# Nanobody substitutions against a fabid BHLH domain-containing protein

The target was a BHLH domain-containing protein from fabids.

Target sequence: MNKATIIEDAITYIQELQQNVKLLSDQLLEMEGSSEEAVQTRSDDINAAEEMKQCGIMEDVQVTNIDRNKLWIKIILEKKRGRFTRLIEAMTYLGLELTDTNVATSKGAMLVSSCVEGSYGDTLTVEQTKDLLLEIIKSI

Starting nanobody, numbered sequentially rather than by an antibody scheme: QVQLVESGGGLVQAEGSLRLSCLVSGDVSRILFLGWYRQAPGKQREFVARINFFSGPRYADSVRGRFTISKDNSKKTLYLQMGSLQPEDTAVYYCRLFSLRDYWGQGTQVTVSS

Here is the predicted structure of the unmutated complex.
């Protein structure tokens, strides 16, 4: 397989993941829309964990293989000050290289998606990386 | 090769104390977590205590105030000081080292009699 075909396959899969995120985001907006008339401008008084619980959002990690040494990750975690930075620091400390990183927030949650590969010949499996990321989010 | 060897388990009476040790041998870089887990007969393995790269010790609610985790980097050893032991603490205790790879020891038996 040449690079162009592998890149096209990865792009297609990333587009599918982005569509799934959009569908979930739309479902969250539909839940919010039913309370739109009662919406207060002071929703920032509600902590992130309470907002996530009210919307049925749980912390999660999804990992998908893009290429032999490249993985696509999606992490849903409670939004807390400094938590994104600690996540990136832990991943970098372990020798993971991140590219195309995107961050979105909604309903007290932070969605982080990225392409990830191991530095200097480290090979990462989907299951190993999912377990790694789950342990990281428990510790930050 | 990385190996984790637990020691210090044994039989102790209720309200007694034990100190578990876990010797880390071999080369492992970028340790994210070191911790202790336990598994009682017929039950799933459960978290006990952990030290990670970013923060101080964390404990399961069931052992908070009774157990103390610590490490000695020069000796490459993780410790679990267990005090006020109860029969419910009876289990095989496992050392865990988490990095890019997940390492577990073979376990050491702790038995607390009434």
């Amino acid at each position: 397989m040449n690079k162009a075909t592998i890149i096209e396959d990865a792009i297609t899969y990333i587009q599918e993941l982005q569509q799934n995120v959009k569908l979930l985001s739309d479902q969250l907006l539909e839940m919010e829309g039913s309370s739109e008339e009662a919406v207060q401008t002071r929703s920032d008084d509600i902590n992130a964990a309470e907002e996530m619980k009210q919307c049925g959002i749980m912390e999660d990690v999804q990992v998908t293989n893009i290429d032999r040494n490249k993985l696509w990750i999606k992490i849903i975690l409670e939004k807390k000050r400094g938590r994104f930075t600690r996540l990136i620091e832990a991943m970098t400390y372990l020798g993971l290289e991140l590219t195309d990183t995107n961050v979105a927030t909604s309903k007290g949650a932070m969605l982080v998606s990225s392409c990830v590969e191991g530095s200097y010949g480290d090979t990462l499996t989907v299951e190993q990386t999912k377990d790694l990321l789950l342990e990281i989010i428990k510790s930050i | 090769q990385v190996q984790l060897v637990e020691s210090g388990g044994g039989l102790v009476q209720a309200e007694g104390s034990l100190r578990l040790s876990c010797l880390v041998s071999g080369d492992v870089s970028r340790i994210l977590f070191l911790g202790w887990y336990r598994q009682a007969p017929g039950k799933q393995r459960e978290f006990v205590a952990r030290i990670n790269f970013f923060s101080g010790p964390r404990y399961a609610d069931s052992v908070r105030g009774r157990f103390t985790i610590s490490k000695d980097n020069s000796k490459k050893t993780l410790y679990l000081q267990m005090g006020s032991l109860q029969p419910e603490d009876t289990a095989v205790y496992y050392c865990r080292l988490f990095s890019l790879r997940d390492y577990w020891g073979q376990g050491t038996q702790v038995t607390v009699s009434s």

Every structure and binding outcome here was computed, and none was measured.

## R30→L

R30→L probably weakened binding, according to the prediction. In the binder's CDR1 loop, R30 had hydrogen-bonded to the backbone of target Y93 and rested against Y93 and L94. A leucine side chain cannot make that bond, although the variant could not be placed reliably enough to confirm the cause. The starting design remained the template, the best design so far.

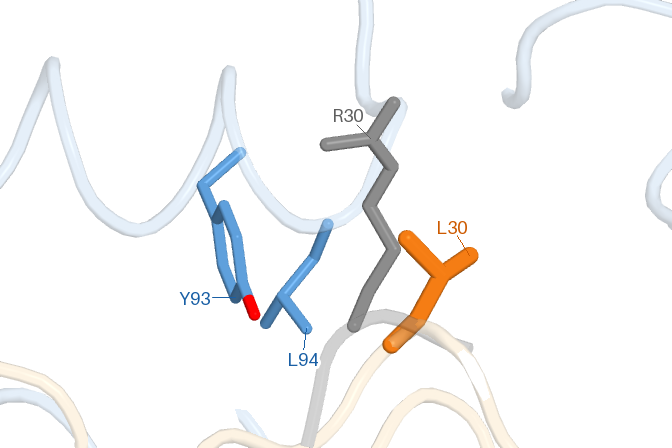
R30→L overlaid on the template's pose near target Y93 and L94, with the old side chain gray, the new one orange and target residues blue. Dashes in these pictures mark polar contacts in a single prediction; the discussion ignores those that don't recur across predictions.

## R30→T

With R30→T, the modelled binder appeared to hold the target less tightly. Threonine can donate a hydrogen bond, but may be too short to replace arginine against target Y93 and L94. Its own contacts were uncertain, and R30 stayed.

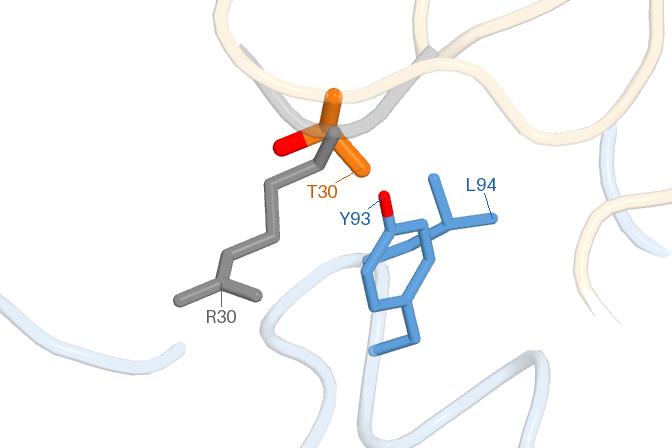
R30→T beside target Y93 and L94.

## R30→L + I31→L

Predictions for R30→L + I31→L suggested poorer binding. The pair removed the arginine's contacts and altered its CDR1 neighbour I31, which had only grazed target Y93. No dependable binding arrangement emerged, as with R30→L alone, and both substitutions were dropped.

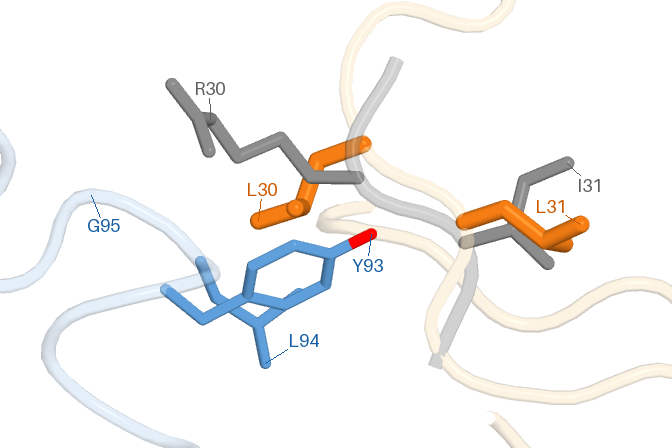
R30→L + I31→L overlaid on the template's pose, with target Y93, L94 and G95.

## R96→Y + R101→A

R96→Y + R101→A was predicted to loosen binding. In CDR3, R96 had formed a salt bridge with target E135, while R101 had brushed target Q128. Losing the charge pair is a plausible cause, but the variant's placement was unclear and the two effects could not be separated. The template kept both arginines.

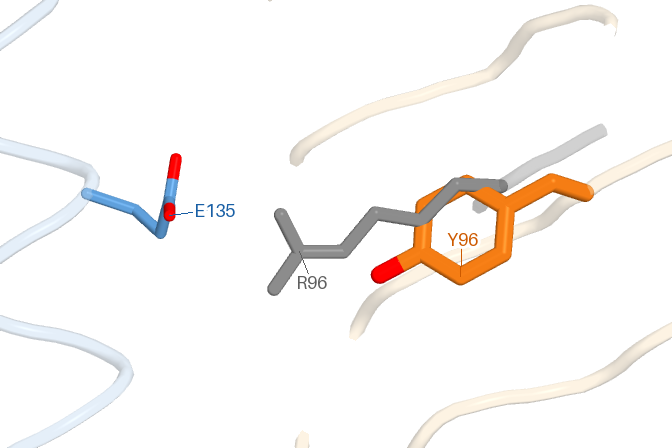
R96→Y beside target E135.

## L100→F

With L100→F, the binder appeared to bind more weakly in the model. L100 in CDR3 had lain against target L94 and D122. A larger, rigid ring may fit poorly there, though there was no trustworthy structure to show it. Leucine was retained.

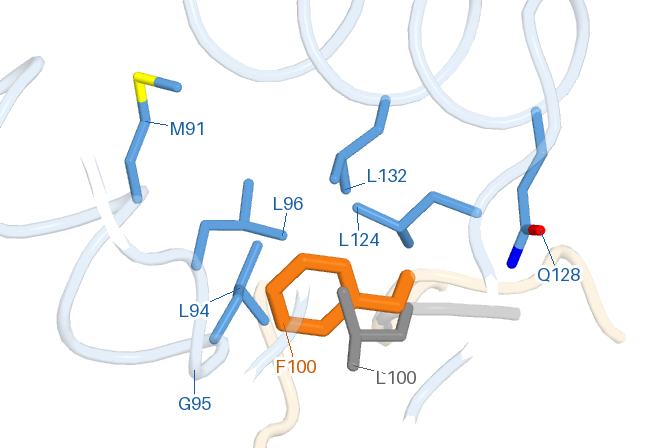
L100→F overlaid on the template's pose, among target residues including L94, L96 and L132.

## L32→F + F53→I

Modelling L32→F + F53→I suggested better binding, and this variant became the template. In CDR1, F32 kept leucine's contacts with target L94 and I136 and also reached A90 and S139. In CDR2, I53 still met target Y93 and added target I14. Meanwhile, binder L100 lost touch with target L94.

The ring at position 32 may have covered this largely hydrophobic helical surface more fully, but neither substitution was tried alone, so the credit belongs to the pair.

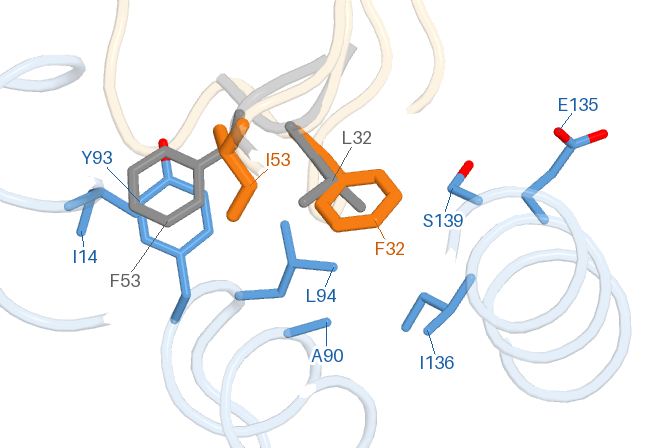
L32→F + F53→I with the old binder overlaid on the new pose, among target residues including I14, A90, Y93, L94, I136 and S139.

## F32→W + R50→A

F32→W + R50→A was expected to leave binding far weaker. F32 had nestled among target A90, L94, I136 and S139, whereas R50 in CDR2 had only skimmed target E135, K138 and S139. Tryptophan may have been too bulky, or the arginine's charge may have mattered near E135. The modelled complex was too uncertain to say, and the pair was discarded.

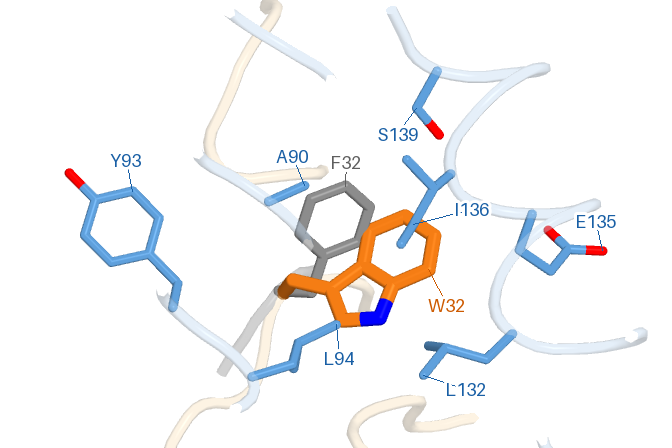
F32→W among target residues including A90, L94, I136 and S139.

## F98→L

With F98→L, predicted binding tightened, and the substitution joined the template. L98 in CDR3 touched the same target residues as phenylalanine had, L132 and E135. However, the binder shifted on the target, and its L100 gained a contact with target L96. The smaller hydrophobic side chain may have let the loop settle more comfortably.

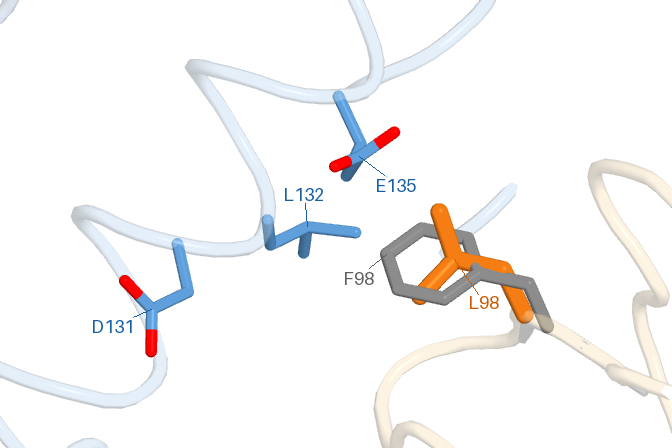
F98→L beside target D131, L132 and E135.

## I31→F + F54→D

Calculations for I31→F + F54→D pointed to much poorer binding. In the template, the backbone of binder I31 hydrogen-bonded to target Y93, but F31 made only glancing contact with Y93 and L94. F54 in CDR2 had lain across target R86, E89, A90 and I140, whereas D54 found no lasting partner. Binder N52 also lost its bond to the backbone of target S139, and binder R96 its packing against target E135.

Trading a broad ring for a small acid near target E89 could be costly, though either substitution might have driven the decline. Neither was kept.

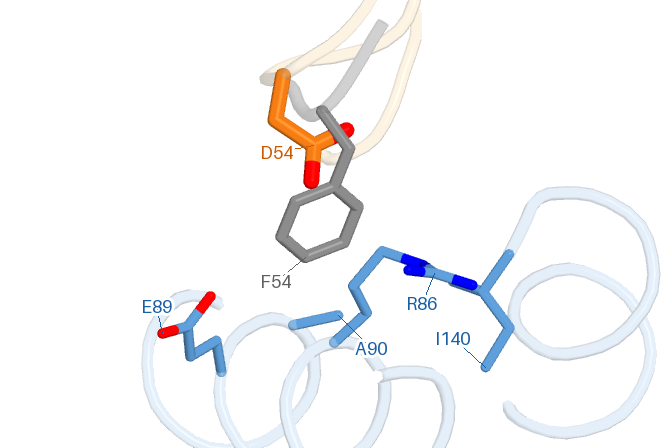
F54→D with target R86, E89, A90 and I140.

## R30→N + L98→I

R30→N + L98→I probably reduced affinity, as modelled. N30 hydrogen-bonded to the backbone of target Y93 and still leaned on that residue, but lacked arginine's contact with target L94. I98 kept target E135 and lost L132, perhaps because isoleucine branches closer to the backbone. Binder R50 and N52 also lost contacts with target S139. The template was unchanged.

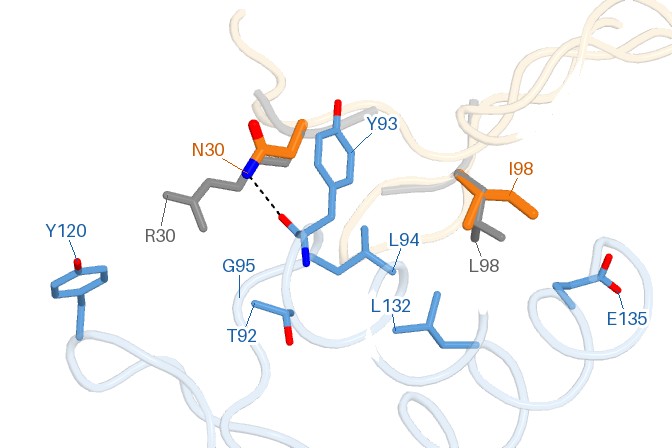
R30→N + L98→I with target residues including Y93, L94, L132 and E135.

## I31→L

With I31→L, the computed binding appeared far weaker, so isoleucine stayed. L31 preserved the backbone hydrogen bond to target Y93, and binder L100 even gained a contact with target L94. These contacts do not explain so large a drop.

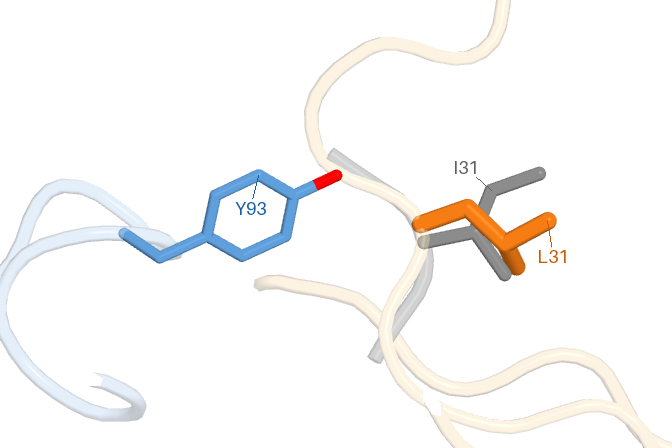
I31→L beside target Y93, with the old binder overlaid on the new pose.

## R96→K

The prediction for R96→K indicated much poorer binding, and arginine was retained. Lysine kept the salt bridge to target E135 but lost the accompanying packing, while binder L100 picked up target L94. Positive charge alone seemed insufficient. Arginine's broad, flat guanidinium group may fit against the glutamate in a way that lysine's compact amine cannot.

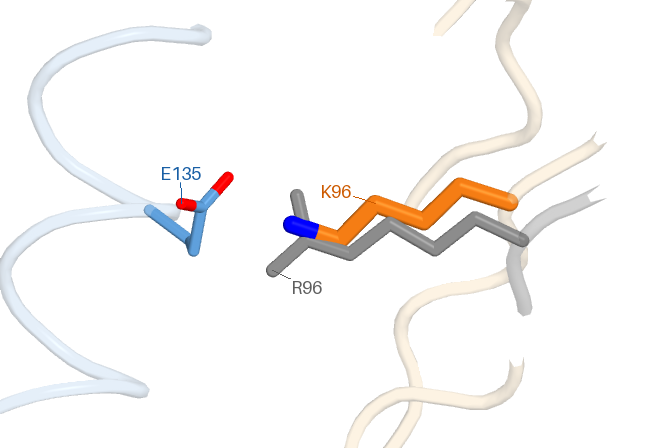
R96→K beside target E135.

## G56→D + R58→N

G56→D + R58→N was predicted to strengthen binding, and both were carried into the template. Neither CDR2 position had made a consistent target contact before. Now D56 formed a salt bridge with target R86, and N58 lightly touched target K138. Binder N52 gained a hydrogen bond to target S139, while binder F54 lost contact with target A90.

The new charge pair is an appealing explanation, but removing a positive charge near target K138 could also have helped.

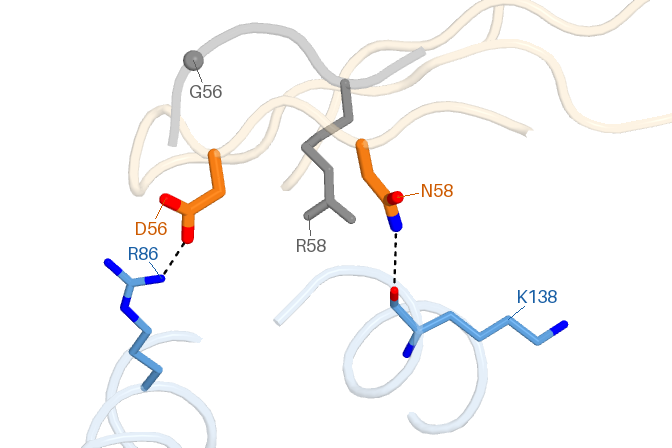
G56→D + R58→N with target R86 and K138.

## S29→P + R30→N

With S29→P + R30→N, the modelled binder appeared to bind about as tightly, and the template stood. Neither serine nor proline at CDR1 position 29 engaged the target steadily. N30 preserved the backbone bond and packing with target Y93, but gave up arginine's contacts with target L94 and Y120, including a hydrogen bond to Y120.

Elsewhere, binder F32 gained target I140, while binder I31 lost its bond to target Y93. Binder R96 and L100 lost packing against target E135 and D122, respectively. The contacts alone do not explain the even result.

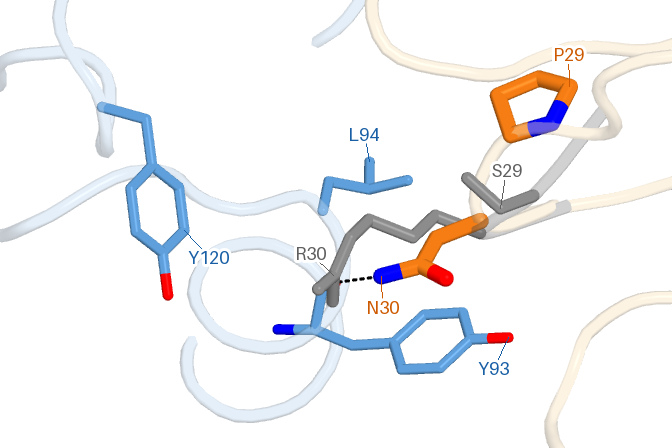
S29→P + R30→N near target Y93, L94 and Y120.

## R30→N

Modelling R30→N alone suggested poorer binding, and it was not adopted. Asparagine again held target Y93 without reaching L94 or Y120, so arginine's length probably mattered. Comparison with the previous variant implies that P29 had offset the loss, perhaps by stiffening the loop.

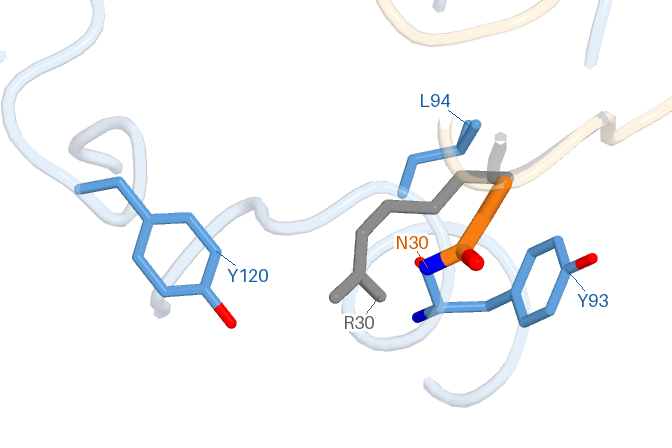
R30→N beside target Y93, L94 and Y120.

## L32→F + F53→I + G56→D + R58→N + F98→L

The best design overall carried these five substitutions. Its predicted binding was far better than that of the starting nanobody, with moderate confidence in the modelled interface.

Final sequence: QVQLVESGGGLVQAEGSLRLSCLVSGDVSRIFFLGWYRQAPGKQREFVARINIFSDPNYADSVRGRFTISKDNSKKTLYLQMGSLQPEDTAVYYCRLLSLRDYWGQGTQVTVSS

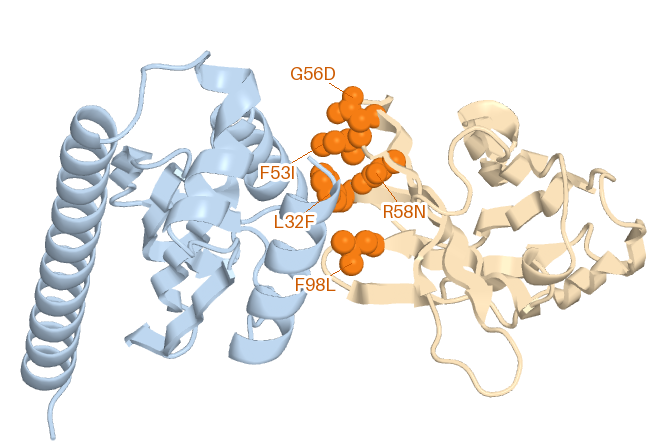
The whole final complex, with the target pale blue, the binder pale orange and side chains that differ from the start as orange spheres.

## What this target wants from a binder

The predictions favored hydrophobic side chains against a mostly helical site. Binder F32 covered target A90, L94 and I136, binder I53 met target Y93, and binder F54 spanned target R86, E89 and I140. In CDR3, leucine was preferred to phenylalanine both at position 98, against target L132 and E135, and at position 100, which finished against target L96 and D122.

They also favored specific polar partners: a long arginine at binder position 30 for target Y93, L94 and Y120, and another at binder position 96 for target E135. Binder D56, introduced together with N58, paired with target R86, while binder R50 and N52 hydrogen-bonded to target K138 and S139.

The models argued against shortening binder R30 on its own, and against the pairs F32→W + R50→A and I31→F + F54→D. Even conservative substitutions deserve caution here, since I31→L and R96→K each caused a large predicted loss.